User: The target is a FeoA-like domain protein from Butyricicoccus: MTCCKSSLSQMPAGQQAVIGRIEVPETLAERLTALGILEGTTVKCLGAGPLGDPVAYEVRRTVIALRRADCMGIEVC

The starting binder is a nanobody, numbered sequentially along its chain: QVQLQESGGGLVQAGESLRLSCAASGGTFSRYADGWFRQAPGKEREFVASILWKSGTTYAMDFVKGRFTISRDNSKNTLYLQMNSLKPEDTAVYYCAAAMPIRRSKRVRLRRYWGQGTQVTVSS

Predicted complex (target, then binder):
């Protein structure tokens, strides 16, 4: 399996990936760090809402919603 | 270069308490959040608790709720984990981690630093 340097925003629903480099707006950075979501964290895309944004992701038995613009700053492998 | 060193681990009996410390050194830096993780033999490292440096807001996983308290002392650049009512399943190597921002225009790149770990063993 090839580890791609793609963004979280490009994940199709149902796919799992490992978070790599994180470069996001400050408010999201605070939220991610408070939840222990760091480089190396496994994430699963659950799909987008009715308007295609935000996208739901599962992390450690919890669900977070992220806007696609914010996901562009989160690399996955 | 930031260096993190955990201390305070040891062998205790179920029901007892331990206080872990994590000292940061190696220069001046802005910190976003710090946290504790743990890793039991044969298991993946799991998140335990975190604290935001700016607001002091804390978050802890349900499996330690009411038993573990994360705190900090800004003057000593030190993070603490007070662990009460310890259970054998809390046996693990405990690691502190710091999330440090690198500001880039209107975005922040997070850089993560880990300590070496401190062993906590809880006998029944």
């Amino acid at each position: 399996m090839t580890c791609c340097k793609s963004s979280l925003s490009q994940m199709p629903a149902g796919q799992q990936a490992v978070i790599g480099r994180i470069e996001v707006p400050e408010t999201l950075a605070e939220r991610l760090t408070a939840l222990g979501i760091l480089e190396g964290t496994t994430v699963k895309c659950l799909g987008a809402g009715p308007l295609g944004d935000p996208v739901a992701y599962e992390v450690r038995r919890t669900v977070i919603a992220l806007r696609r613009a914010d996901c562009m700053g989160i690399e996955v492998c | 270069q930031v260096q993190l060193q955990e201390s305070g681990g040891g062998l205790v009996q179920a029901g007892e308490s331990l206080r872990l410390s994590c000292a940061a050194s190696g220069g001046t830096f802005s910190r976003y959040a710090d946290g504790w993780f743990r890793q039991a033999p044969g298991k993946e490292r799991e998140f335990v608790a975190s604290i935001l440096w700016k607001s002091g807001t804390t978050y802890a996983m349900d499996f330690v709720k009411g038993r573990f308290t994360i705190s900090r002392d800004n003057s000593k650049n030190t993070l603490y984990l007070q662990m009460n009512s310890l259970k054998p399943e809390d046996t693990a190597v405990y690691y502190c981690a710091a999330a440090m921002p690198i500001r880039r225009s209107k975005r922040v790149r997070l850089r993560r630093y880990w300590g070496q770990g401190t062993q906590v063993t809880v006998s029944s």

How does it sit?

Model: Every structure and outcome here is computed from models of the complex, not measured. The binder's CDR3 runs along target residues 21–26, with V108 and L110 forming backbone hydrogen bonds to V24 and I22. Binder R103 forms a salt bridge with target E26, and R112 meets L38 and E39. Binder Y32, S50, L52 and Y59 line the target helix spanning E26 to L35, while framework F37 and F47 cover L38 and G36.

User: What does Y32E+R103E+L110K+R112H do?

Model: The predicted effect is negative, and no reliable pose emerges. Two acids replace partners of target E26, inviting repulsion, and a lysine replaces the leucine against I22. No single substitution can be blamed.

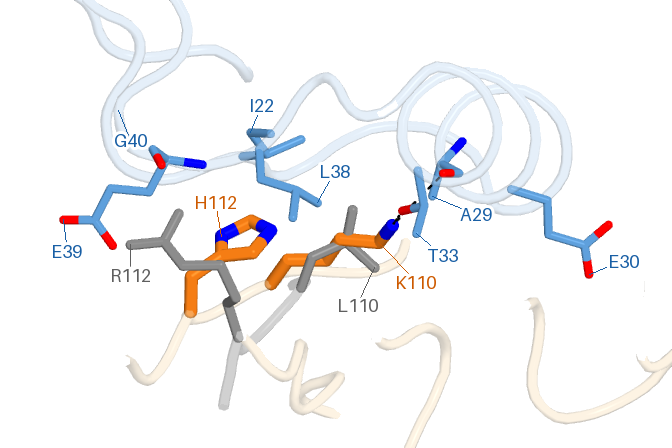
L110K and R112H near target I22, T33, L38 and E39, with old side chains gray, new ones orange and target residues blue. Each close-up shows one of several predicted models, with close polar atoms joined by dashes; only those that persist from model to model count as bonds in the text.

User: And L110G alone?

Model: It comes out behind in the prediction, without a dependable pose. Glycine removes the side chain touching target I22, A29 and T33, and may loosen the backbone pairing.

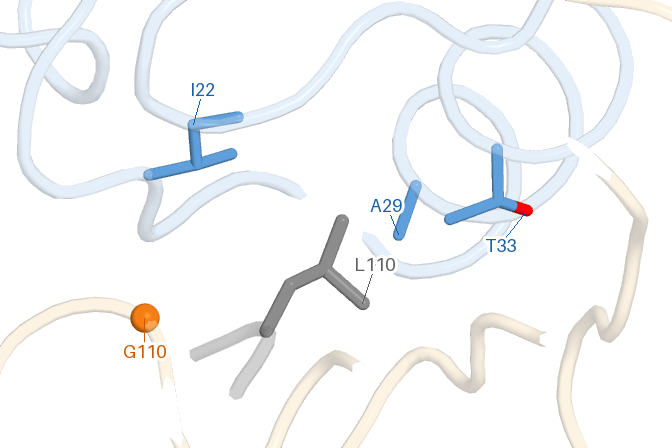
L110G laid onto the earlier pose, beside target I22, A29 and T33.

User: How about Y32F+A99V+M100N+V108L?

Model: Predicted binding is improved, making this the running best. Binder F32 gives up the hydrogen bond to target E26 but touches T33, and V99 reaches L38 as well as T33. L108 keeps its backbone bond, and N100 has no lasting contact. Added nonpolar packing may help, though the credit cannot be divided.

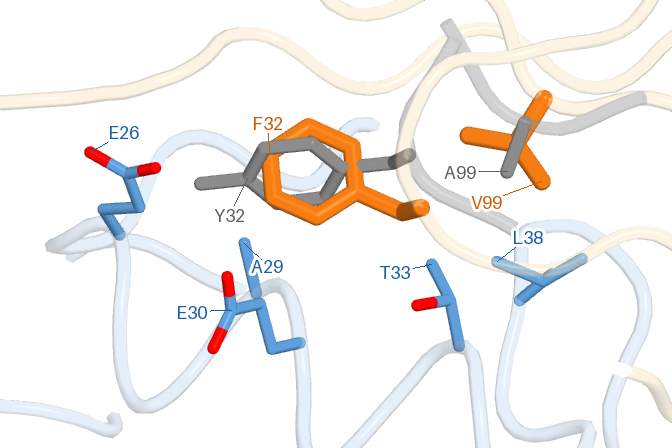
Y32F and A99V with target E26, E30, T33 and L38.

User: What happens with L110N?

Model: It is predicted to destabilize the complex greatly, leaving the placement uncertain. Asparagine is close to leucine in size, but its polar amide probably suits target I22 and A29 poorly.

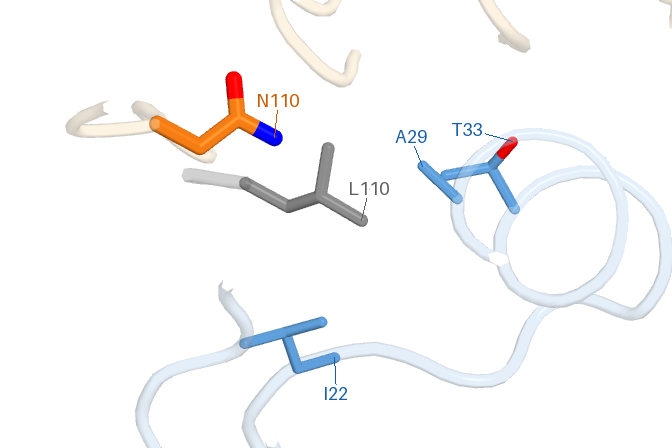
L110N overlaid on the earlier pose, near target I22, A29 and T33.

User: And L110M?

Model: The modelled interaction gets weaker. Methionine keeps the backbone bond and touches the same target residues, I22 and A29, so the contacts don't explain the loss. Leucine's branched, less flexible shape may fit better.

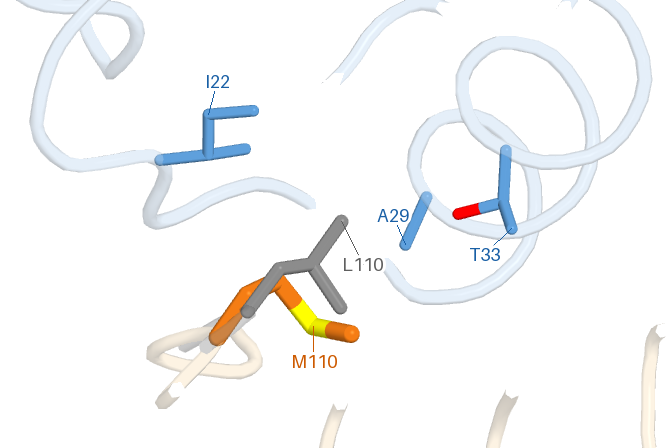
L110M beside target I22, A29 and T33.

User: What about F32G?

Model: Predicted binding is sharply reduced, and no convincing pose remains. The ring lay against target E26, E30 and T33. Glycine removes that surface and may also make CDR1 floppier.

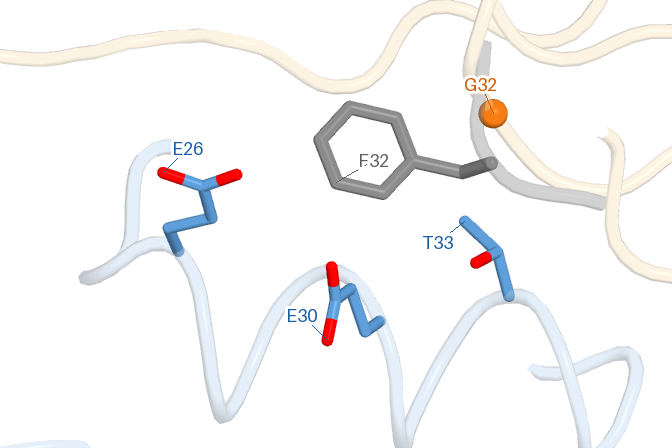
F32G placed on the earlier pose, with target E26, E30 and T33.

User: How does R103K+L108K fare?

Model: It falls far behind in the prediction, with no trustworthy pose. Lysine keeps the charge at 103 but lacks arginine's broad hydrogen-bonding group for target E26, while at 108 it puts charge where leucine packed. Either could be responsible.

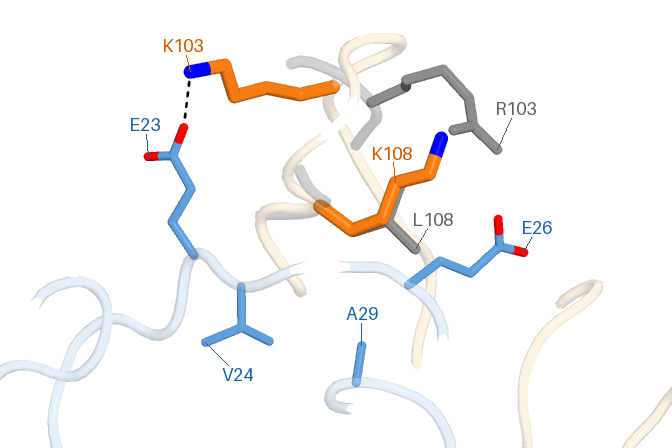
L108K and R103K near target E23, V24, E26 and A29.

User: And I102E+R112L?

Model: This candidate is predicted to stabilize the complex and becomes the running best. Binder L112 loses arginine's hydrogen bond to the backbone of target E39 but stays against L38, a natural nonpolar partner. Position 102 has no stable contact before or after, yet its contribution cannot be excluded.

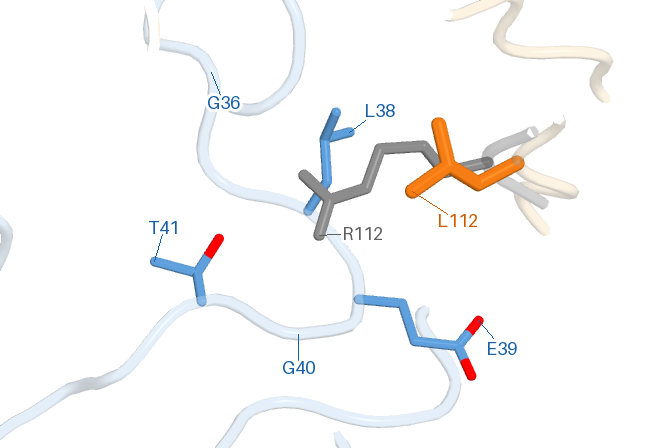
R112L beside target G36, L38 and E39.

User: What does R107Y do?

Model: The predicted effect is strongly negative. Tyrosine still lies against target E23, V24 and P25, but the hydrogen bond to the E23 backbone disappears. That bond, and positive charge beside an acidic residue, probably matter more than the packing.

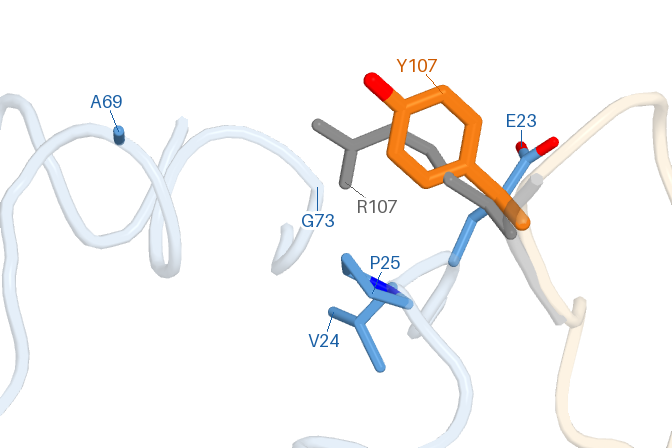
R107Y with target E23, V24 and P25.

User: How about D34M?

Model: It comes out ahead in the prediction and is carried forward. Neither side chain holds a target contact, so the effect looks indirect, perhaps through repacking within the binder. Binder E46 and K54 gain salt bridges to target R61 and E26, and L52 gains T33, while F32 leaves A29, E30 and T33.

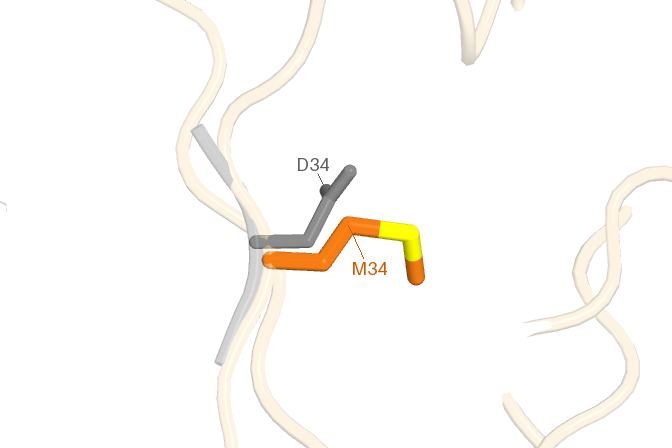
D34M, with no target residue close enough to be drawn.

User: And Y59F+K106R+R109Y+L112W?

Model: The modelled interaction gets much weaker. Binder F59 keeps target L35, and R106 only grazes P25, as lysine did. Y109 sheds the like-charge pairing with R21 but loses E23, while W112 trades E39 for T33. The salt bridge to R61 also goes. The two larger rings are plausible causes, but neither is isolated.

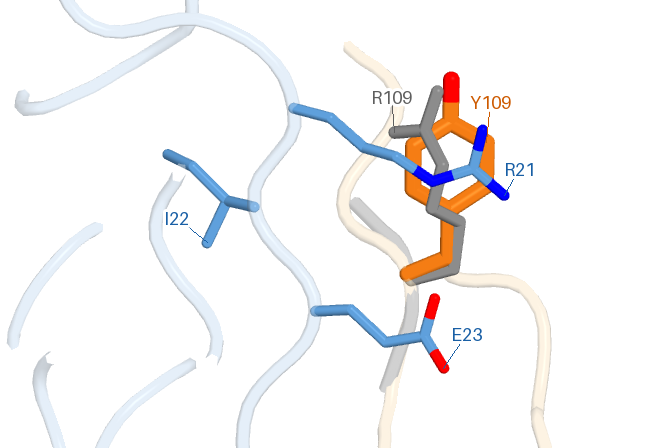
R109Y near target R21, I22 and E23.

User: What about L112A?

Model: Predicted binding is reduced. Alanine hardly reaches target L38 and loses E39, suggesting that it is too short. The salt bridges from binder E46 and K54 vanish too, although F32 returns to the helix.

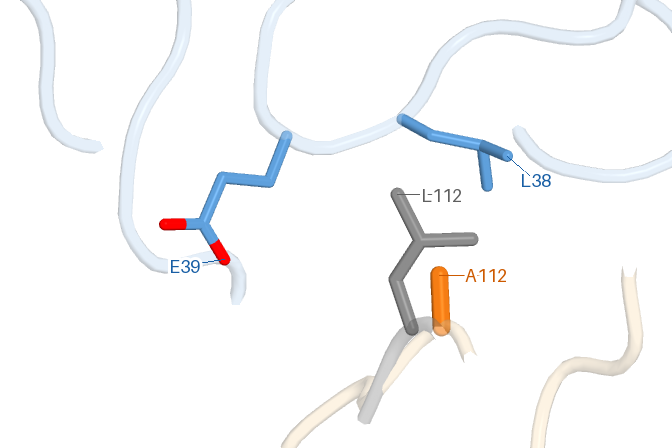
L112A beside target L38 and E39.

User: How does R103G+R107Y+L108G+L110P do?

Model: It is predicted to destabilize the complex severely, and the pose becomes unreliable. The glycines remove side chains touching target E26, Y107 repeats an unfavorable substitution, and proline lacks the backbone NH for pairing with I22. Several anchors are disturbed at once.

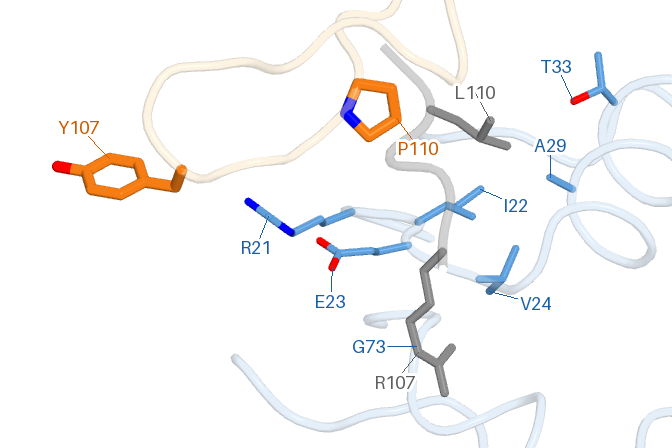
L110P and R107Y laid onto the earlier pose, near target I22, E23, V24 and A29.

User: And S50A+L52M+R109Q+L112T?

Model: The predicted effect is negative. Binder A50 cannot make serine's hydrogen bond to the backbone of target A34, M52 shifts from A34 toward E30, and T112 only brushes L38 and E39. Q109 keeps its packing without the like charge beside R21, but any benefit is hidden among the other changes.

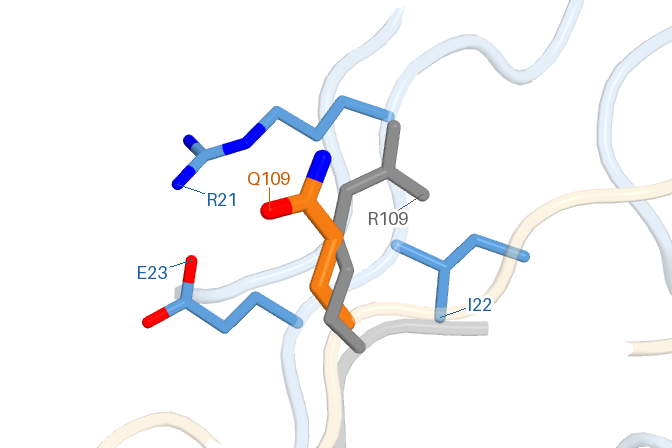
R109Q with target R21, I22 and E23.

User: What happens with S50N+V99Y+R109K+L110F?

Model: This candidate comes out far behind in the prediction, with no settled pose. Larger side chains replace those against target A34, T33 and I22, so crowding is plausible. K109 keeps the positive charge near R21. Their separate effects are unknown.

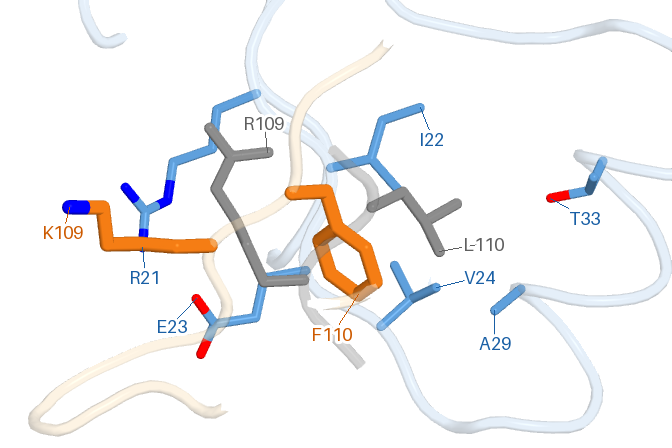
L110F and R109K near target R21, I22, E23 and A29.

User: And L110A?

Model: Predicted binding is greatly reduced, and the binder cannot be placed with confidence. Alanine could still form the backbone bond, so the result suggests that leucine's side chain is needed against target I22 and A29.

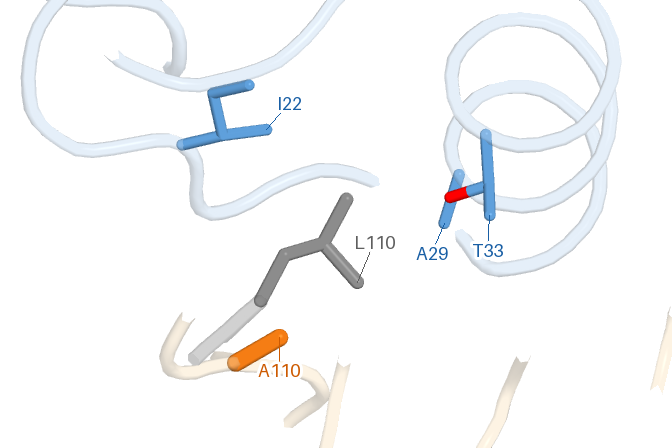
L110A overlaid on the earlier pose, beside target I22, A29 and T33.

User: What about L112F?

Model: The modelled interaction gets weaker. The ring keeps target L38 and E39 and adds I22, and F32 regains the helix. However, binder L52 loses T33 and A34, and E46 loses R61. The extra bulk may shift the binder at a cost elsewhere.

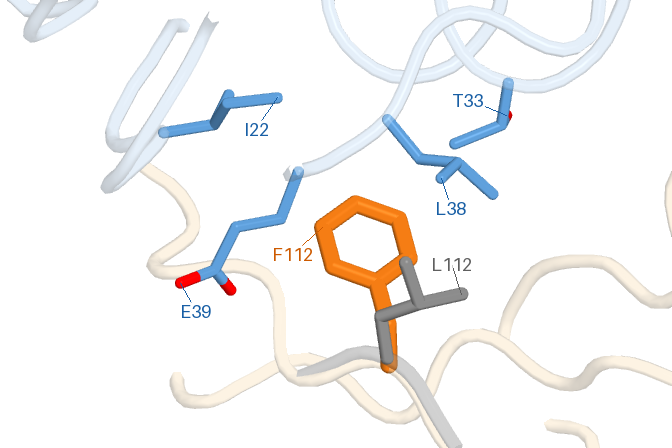
L112F among target I22, T33, L38 and E39.

User: Which design is best overall?

Model: The one carrying Y32F+D34M+A99V+M100N+I102E+V108L+R112L, which comes out far ahead of the start in the prediction and has a confidently modelled interface: QVQLQESGGGLVQAGESLRLSCAASGGTFSRFAMGWFRQAPGKEREFVASILWKSGTTYAMDFVKGRFTISRDNSKNTLYLQMNSLKPEDTAVYYCAAVNPERRSKRLRLRLYWGQGTQVTVSS

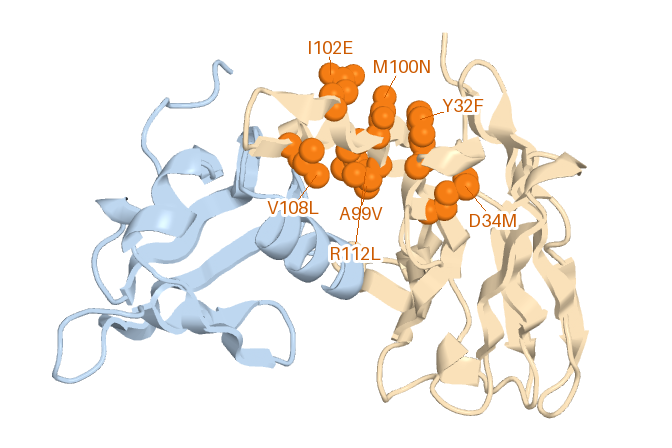
The whole final complex, with the target pale blue, the binder pale orange and side chains that differ from the start as orange spheres.

User: What does this target want from a binder?

Model: The predictions favor a CDR3 that pairs its backbone with target I22 and V24 through binder positions 110 and 108. Leucine is preferred at 110, where smaller, polar and even methionine replacements do worse. Arginine is favored at 107, bonding to the E23 backbone. At 112, leucine suits target L38 better than alanine or phenylalanine.

Beyond these, the best model places R103 and K54 against target E26, E46 against R61, and the S50 hydroxyl on the A34 backbone. Binder L52, W53, V99 and L108 pack along the helix, though their individual roles are not isolated. Methionine is favored over aspartate at 34 despite lacking a direct contact.

The predictions argue against glycine at 32, tyrosine at 107, and combinations that strip the partners of E26 or crowd the helix with larger side chains.